Side-chain chemistry at an antibody interface with a GIY-YIG domain-containing protein

The site on this GIY-YIG domain-containing protein posed a problem of mixed chemistry. Hydrophobic side chains on its strands and loops lay among carboxylates, basic groups and exposed backbone, so a binder had to cover the greasy surface without stripping water from polar groups and leaving them unpartnered.

Target sequence: MTDTPPAKPWFVYLVRAESGALYCGISDDPQRRFEQHRSGRGARFFHASPARALVYVEACTDKGAALRREIAIKRLKKAAKEALIGALDGPSLD

Starting antibody Fv: VH: QITLKESGPTLVKPTQTLTLTCTFSGFEKGDKYLPNSWIRQPPGKALEWLASIGYLGKTANNPSLKSRLTVTKDTSKNQVVLTMTNMDPVDTATYYCARNTFSGPFKYVIDIWGQGTLVTVSS VL: DIQMTQSPSSLSTSVGDRVTITCRASQDISVYLAWYQQKPGKAPKLLIYAADKLQSGVASRFSGSGSGTDFTFTISSLQPEDVATYFCQQYYSYPYTFGQGTKLEIK

Predicted starting complex, target first:
Amino acid sequence: MTDTPPAKPWFVYLVRAESGALYCGISDDPQRRFEQHRSGRGARFFHASPARALVYVEACTDKGAALRREIAIKRLKKAAKEALIGALDGPSLD
Amino acid sequence: QITLKESGPTLVKPTQTLTLTCTFSGFEKGDKYLPNSWIRQPPGKALEWLASIGYLGKTANNPSLKSRLTVTKDTSKNQVVLTMTNMDPVDTATYYCARNTFSGPFKYVIDIWGQGTLVTVSS
Amino acid sequence: DIQMTQSPSSLSTSVGDRVTITCRASQDISVYLAWYQQKPGKAPKLLIYAADKLQSGVASRFSGSGSGTDFTFTISSLQPEDVATYFCQQYYSYPYTFGQGTKLEIK
């Protein structure tokens, strides 16, 4: 993993809905995208349960890497997604 | 290009709490999502990493100091704050804030440093 | 904690000479090693990341190599402006740790 960081990074992110459910997406500006979700101008996922909080942001080398990572995270069971949220953008201390 | 500047007291008495603020400016859209770190360097000695903090406020602290350290981040103010309790003369050092960037999965190299601020702990 | 042992601790050499500094990690850190330059009174500057990748805007006379536990930093032809202290640093795992530094001087 020695690749040069990209000039314009992309991010995989998770948003917690009011129901407690987690939504996974990608963006070059996760905070702005979260605000769109919260305002009702985002994903249909939030029509039934409003977006509550941006709870995870992970940098990726480019959009393609972010798309592949999004697919992988969407396959995780909820418990595994919750474990992912507990980490700093790397290993966490107790 | 992003710049970081440390501010706070330059002289602290033993047992007092140190609070340093790092203000960053000149960043581009994605830069604010990258982690920040605090590092110190006693005069003439090696650099010591103190803590890192992510965009959402999750921290990693040096375990040798973890009960003394608190790091917070306010992205709306472009600030990261280090609080270090029970200061001692051995904590005299130049304190740097820094930005990390992506270098691999969960590997974030420190790529931009502030100018540093010397903090002297003395009676 | 991962200890970083740097060699030599100081070095005095001439403009145009090739400079080599080594860094050894107490355990396998793959390629997650950085090299920094720190001039007197200044903050460190990143030169090399991921063991062998040159940071943008850094002169090509600087290079790095290695993986695992043994790493090398090279200045191919020393310039007067290269007088500084050089540090290695691992970012494989917390706590991040630095080598003790190599003070480079010109004769």

The structures and outcomes described here were all computed, with each modelled complex judged at its interface, and none was measured. HC and LC mark residues of the antibody's heavy and light chains, and numbering runs sequentially along each chain instead of following an antibody scheme. Each candidate was made from the incumbent, the best design at that point, and compared with it.

The first candidate combined HC S52T in CDR-H2 with HC Y108F in CDR-H3. The serine had grazed target L88, while the tyrosine had rested against target A59 and D89. Predicted affinity was essentially unchanged, and the starting design remained the incumbent. Threonine kept the same marginal contact, and phenylalanine only brushed target D89, a loss of packing that apparently cost little in this pairing.

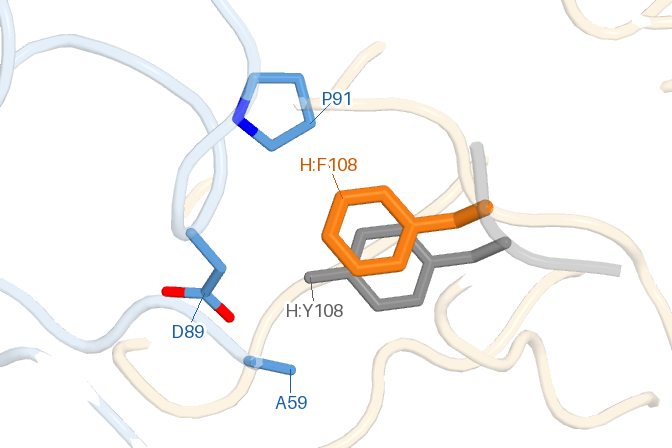
HC Y108F beside target A59, D89 and P91, with the old side chain gray, the new one orange and target residues blue. These views use one predicted model apiece and draw its polar contacts as dashes; the text counts only contacts that most of the models share.

The second candidate carried HC K58N in CDR-H2 and HC F106G in CDR-H3. The lysine had lain against target L88, and the phenylalanine across target E58, D89, G90 and P91. The calculation favored the pair, and both mutations were carried forward. Asparagine met target G86 and hydrogen-bonded to the backbone of A87, while the glycine backbone bonded to target E58 and the backbone of G90. Removing the ring may have let the loop approach these polar partners, though neither mutation was tested alone.

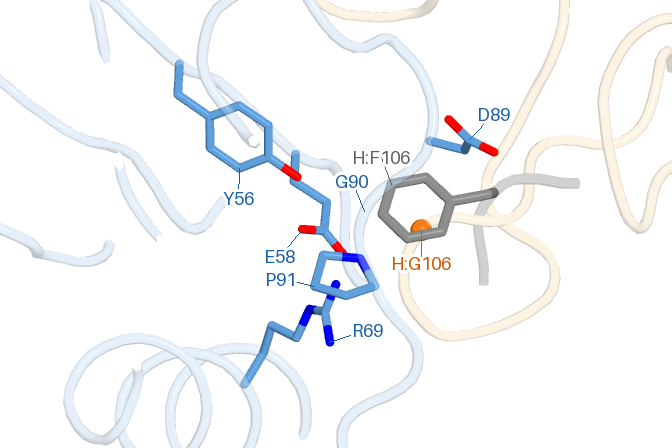
HC F106G with target E58, D89, G90 and P91.

HC Y55N replaced a CDR-H2 tyrosine that had hydrogen-bonded to target Q31. Predicted affinity fell sharply. Asparagine made only a glancing contact with target V57, and packing was also lost between HC Y33 and target D29 and between HC N58 and target G86. An amide can form hydrogen bonds, but this one was probably too short to reach the tyrosine's partner.

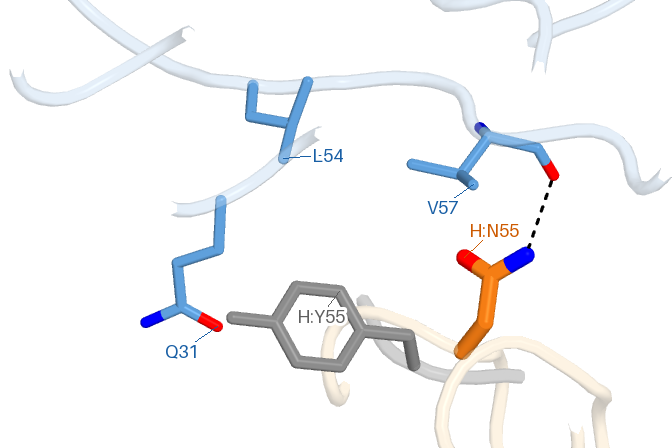
HC Y55N with target Q31, L54 and V57.

HC S52W put an indole where serine had lightly touched target L88. By the model, this candidate was less likely to bind. Tryptophan did pack against the leucine, but the pose shifted. HC N58 left target G86 and moved its hydrogen bond from the backbone of A87 to that of L88, HC K29 lost its packing on target D29, and LC Y94 reached target P91. The ring seemed to fit only by displacing the binder.

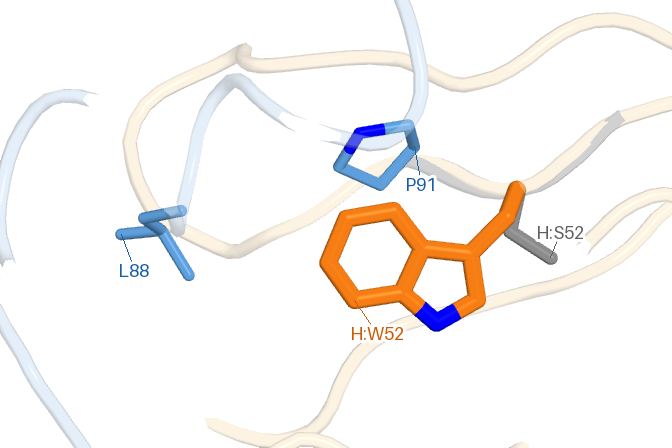
HC S52W near target L88 and P91, with the old binder superposed on the new pose.

In CDR-L2, LC S56G removed a side chain that had skimmed target D3 and T4. The calculation showed no real preference, so the incumbent stayed. Glycine retained a faint contact with target T4, and HC K29 no longer sat near the like charge of target R32. The serine probably contributed little.

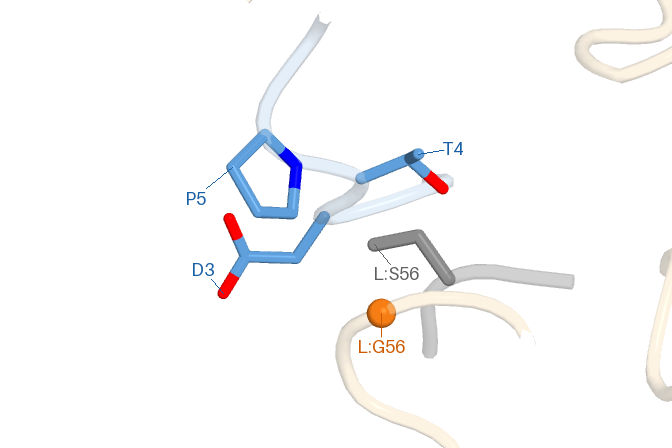
LC S56G with target D3, T4 and P5.

HC Y33L altered a CDR-H1 tyrosine that had nestled among target F11, D29, P30, Q31 and V57, hydrogen-bonding to D29 and the backbone of Q31. The mutation was predicted to destabilize the complex severely. The binder could no longer be placed reliably, so no new contacts could be read. Leucine offers neither a flat ring nor a hydroxyl, and this partly polar niche probably called for that combination.

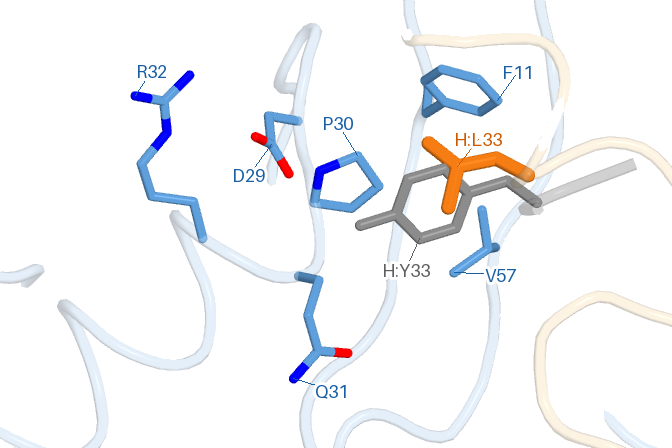
HC Y33L with target F11, D29, P30, Q31 and V57.

LC S56Y changed the serine at the edge of target D3 and T4 to an aromatic residue. Predicted binding held level, and the mutation was not kept. The tyrosine lay along target D3, T4, P5 and P6. This N-terminal stretch may be flexible, in which case the cost of ordering it could have cancelled the added packing.

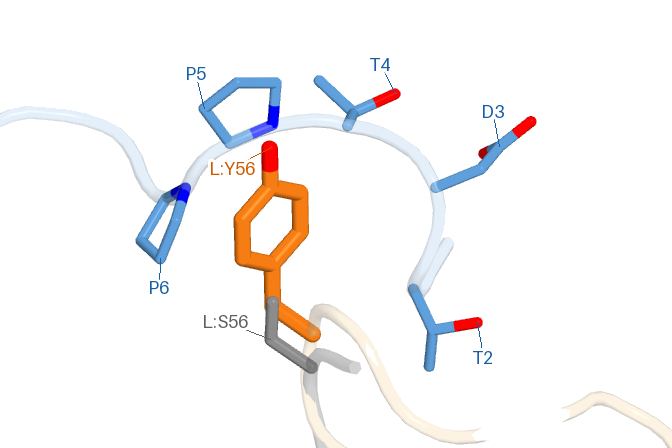
LC S56Y with target D3, T4, P5 and P6.

LC L54R introduced a charge at a CDR-L2 position that had no persistent contact with the target. The candidate was about as likely to bind as the incumbent, by the model, and was set aside. Arginine just reached target T2 and D3, while HC K29 again moved clear of target R32. No salt bridge appeared, and the new charge presumably stayed mostly in water.

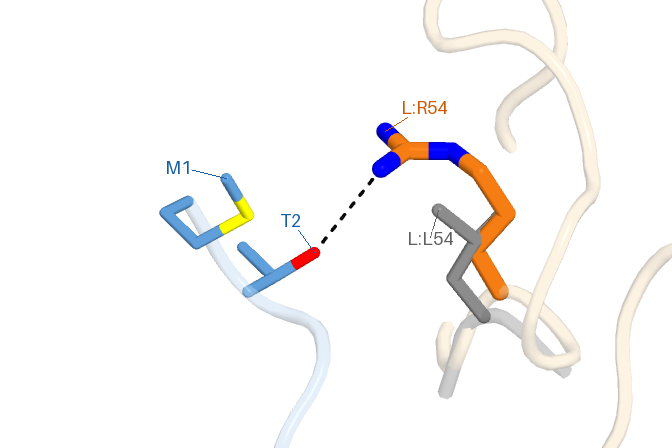
LC L54R with target M1 and T2.

The next candidate joined HC N58R to LC Y94K in CDR-L3. The asparagine had engaged target G86 and A87, and the tyrosine had covered target L88 and D89. Together the mutations were predicted to diminish binding. In a shifted pose, arginine hydrogen-bonded to the backbone of target V55 and I85, while lysine merely grazed target D89, S92 and L93. HC L56 gained target V57, and LC S56 bonded to the backbone of target T4. Lost aromatic packing may have outweighed these gains, but either mutation could have been responsible.

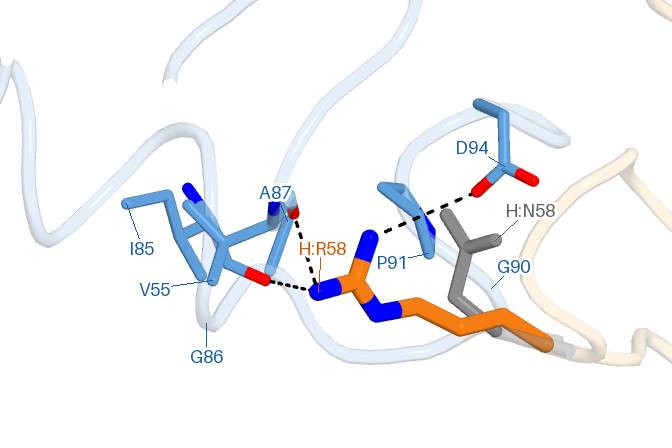
HC N58R with target V55, I85, G86 and A87.

HC Y33W came with HC G54I, changing both the tyrosine bonded to target D29 and Q31 and a CDR-H2 glycine that had brushed target L88. The calculation strongly disfavored this candidate and gave no trustworthy binding geometry. Tryptophan is larger than tyrosine and lacks its hydroxyl, while isoleucine adds bulk and restricts the backbone. Either change could have spoiled the fit.

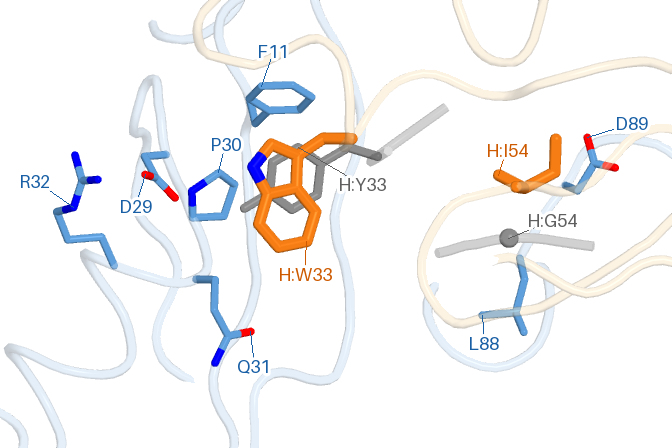
HC Y33W and HC G54I with target F11, D29, Q31 and L88.

HC S52R placed a long cationic side chain where serine had bordered target L88. Predicted affinity fell. Arginine packed against the leucine and formed a salt bridge with target D89, which also gained a hydrogen bond from LC Y94. HC L56 reached target V57, though HC N58 lost target G86. These contacts did not readily explain the decline, but with tryptophan also disfavored and threonine tolerated in a pair, the position seemed to suit small residues.

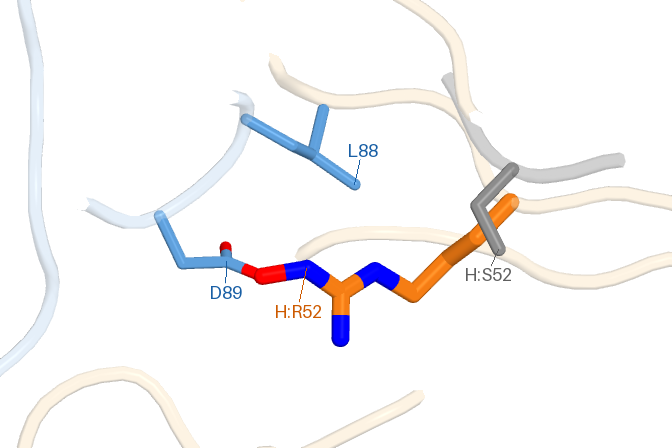
HC S52R with target L88 and D89.

HC L34I exchanged isomers in CDR-H1, where leucine had made slight contact with target A59. Predicted affinity hardly moved, and leucine was retained. Isoleucine touched the alanine just as lightly, suggesting that branching mattered little there.

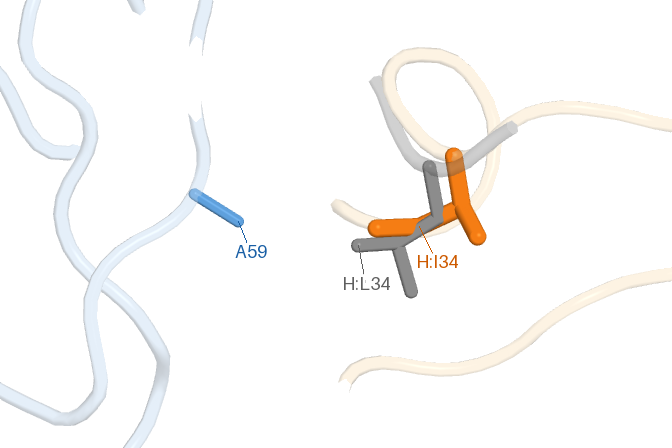
HC L34I with target A59.

HC G30W added a side chain to CDR-H1 where glycine had only just reached target F11. The mutation was predicted to boost binding, and this candidate became the incumbent. Tryptophan spread over target K8, P9 and F11. Elsewhere, HC P105 settled against target R69, and HC K29 drew away from target D29 and R32. The indole probably helped by covering the nonpolar surface offered by a proline, a phenyl ring and the methylenes of a lysine.

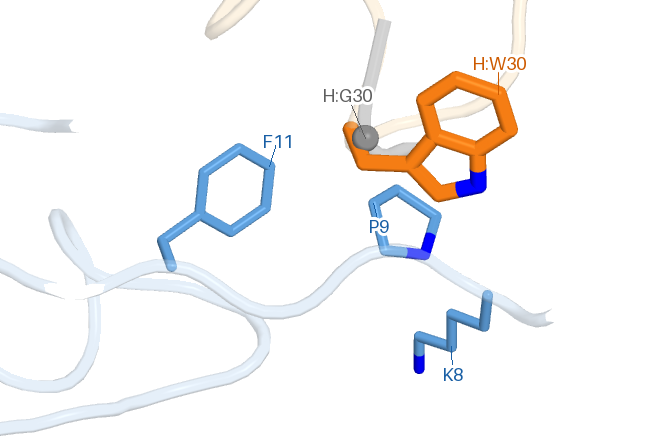
HC G30W with target K8, P9 and F11.

HC W30V and HC A60K then replaced that tryptophan on target K8, P9 and F11 and a CDR-H2 alanine at the fringe of target L88. The model made this candidate far less likely to bind. Valine kept target P9 and F11 but missed K8, and the new lysine leaned on target L88. HC Y33 lost target V57, and HC P105 lost target R69. Reduced coverage at one position and crowding at the other could both have contributed.

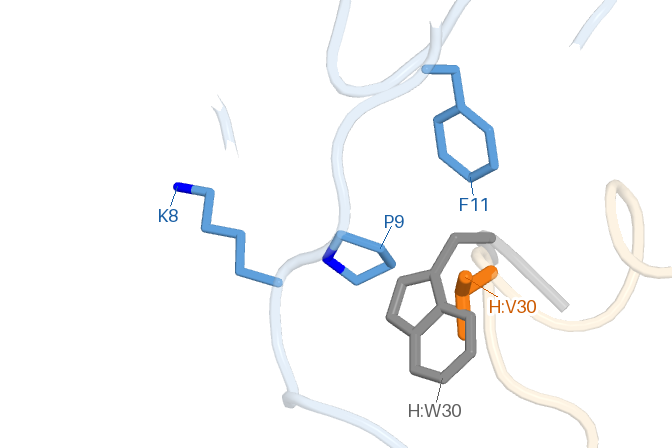
HC W30V with target K8, P9 and F11.

HC A60H changed only the alanine beside target L88. It was predicted to destabilize the complex. Histidine packed against the leucine, but the HC G106 backbone lost its hydrogen bond to target E58, and LC Y94 came off target D89. Extra bulk here seemed to buy a local contact at the expense of others.

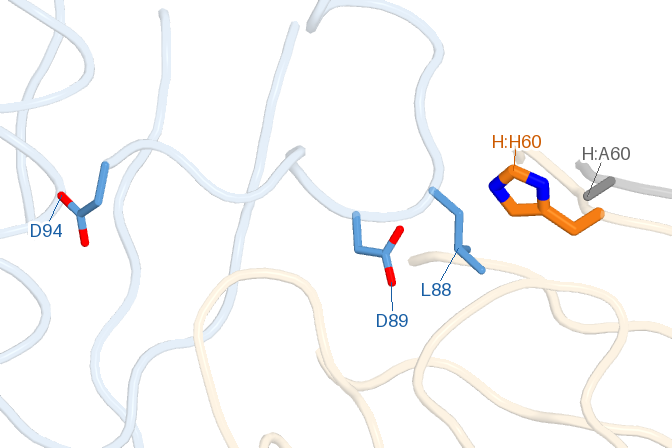
HC A60H with target L88, D89 and D94.

HC W30F was paired with HC Y33L, altering the indole over target K8, P9 and F11 and the tyrosine bonded to target D29 and Q31. Predicted affinity fell steeply. In a displaced pose, phenylalanine held only target P9, leucine held target F11 and P30 without hydrogen bonds, and HC N58 lost target G86 and A87. Since HC Y33L had been very costly alone, the result said little about phenylalanine.

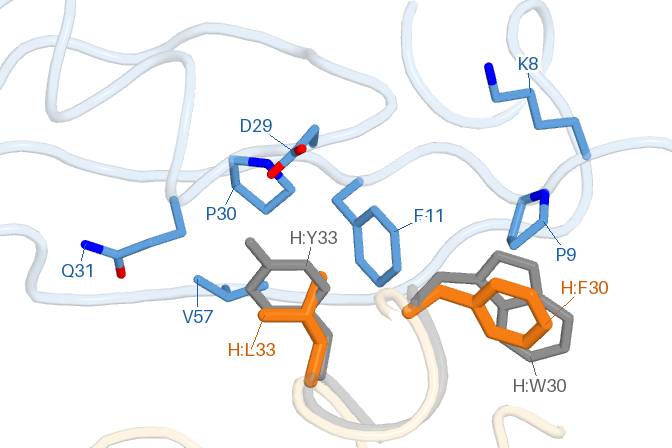
HC Y33L and HC W30F with target P9, F11, D29, P30 and Q31.

HC Y55T substituted a short hydroxyl-bearing residue for the tyrosine that had both packed against target Q31 and hydrogen-bonded to it. This was predicted to diminish binding greatly. Threonine found no lasting contact with the target. As with asparagine, a polar group seemed of little use without the reach and surface of the ring.

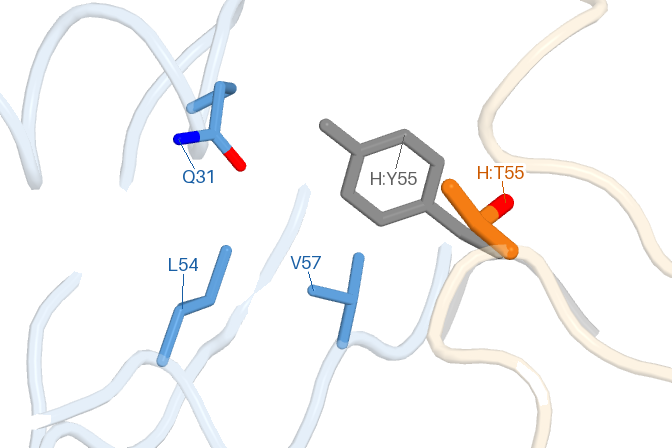
HC Y55T with target Q31, L54 and V57.

HC F102P changed a CDR-H3 phenylalanine lying along target A59, C60 and T61. Predicted affinity rose, and the candidate took over as incumbent. Proline covered the same residues. HC L56 gained target V57 as HC Y33 lost it, HC A60 met target D89, and HC N58 traded its packing on target G86 and bond to A87 for packing on L88. Proline may have stiffened the loop in a suitable shape, or its smaller ring may have let the binder seat differently.

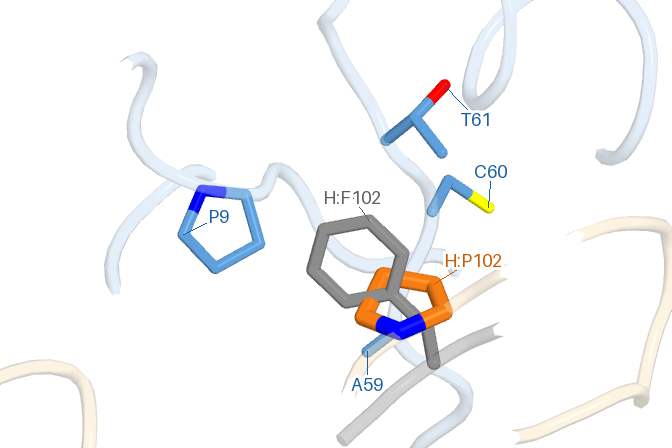
HC F102P with target P9, A59, C60 and T61.

That candidate was the best of the series. It carried HC G30W, K58N, F102P and F106G with an unchanged LC, and the calculation favored it over the start by a wide margin.

Final Fv: VH: QITLKESGPTLVKPTQTLTLTCTFSGFEKWDKYLPNSWIRQPPGKALEWLASIGYLGNTANNPSLKSRLTVTKDTSKNQVVLTMTNMDPVDTATYYCARNTPSGPGKYVIDIWGQGTLVTVSS VL: DIQMTQSPSSLSTSVGDRVTITCRASQDISVYLAWYQQKPGKAPKLLIYAADKLQSGVASRFSGSGSGTDFTFTISSLQPEDVATYFCQQYYSYPYTFGQGTKLEIK

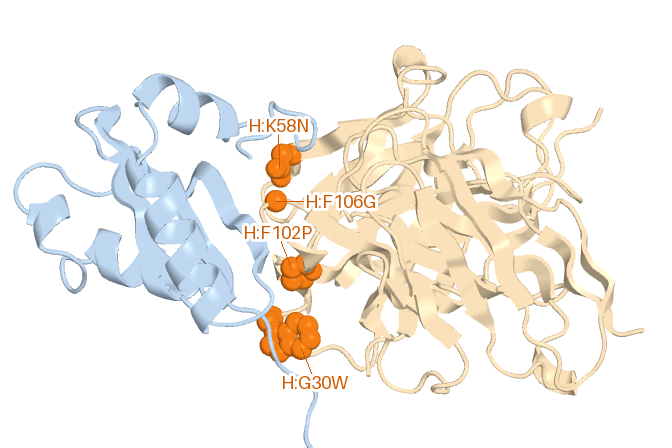
The whole final complex, with the target pale blue, the binder pale orange and side chains that differ from the start as orange spheres.

Against this target, the predictions favored a set of heavy-chain aromatics: broad HC W30 over target K8, P9 and F11, HC Y33 with its packing and hydrogen bonds around target D29 and Q31, and HC Y55 reaching target Q31. Hydrophobic HC L56 covered the target strand from L54 to V57. In CDR-H3 they favored compact residues, with HC P102 along target A59 to T61, HC P105 on target R69 and the HC G106 backbone bonded to target E58, while HC Y108 bonded to the backbone of target A59. The target loop from G86 to D89 was held by packing from LC Y94 and by hydrogen bonds to its backbone from HC N58 and the HC T59 main chain. The benefit of HC N58 and G106 was seen only jointly.

The predictions argued against replacing HC Y33 or Y55, and against bulky residues at HC positions 52 and 60, even one that made a salt bridge. They were indifferent to added CDR-L2 contact with the target's N-terminus. A larger side chain was favored over the target's P9 and F11 patch, whereas the positions beside target L88 were best left as HC S52 and A60.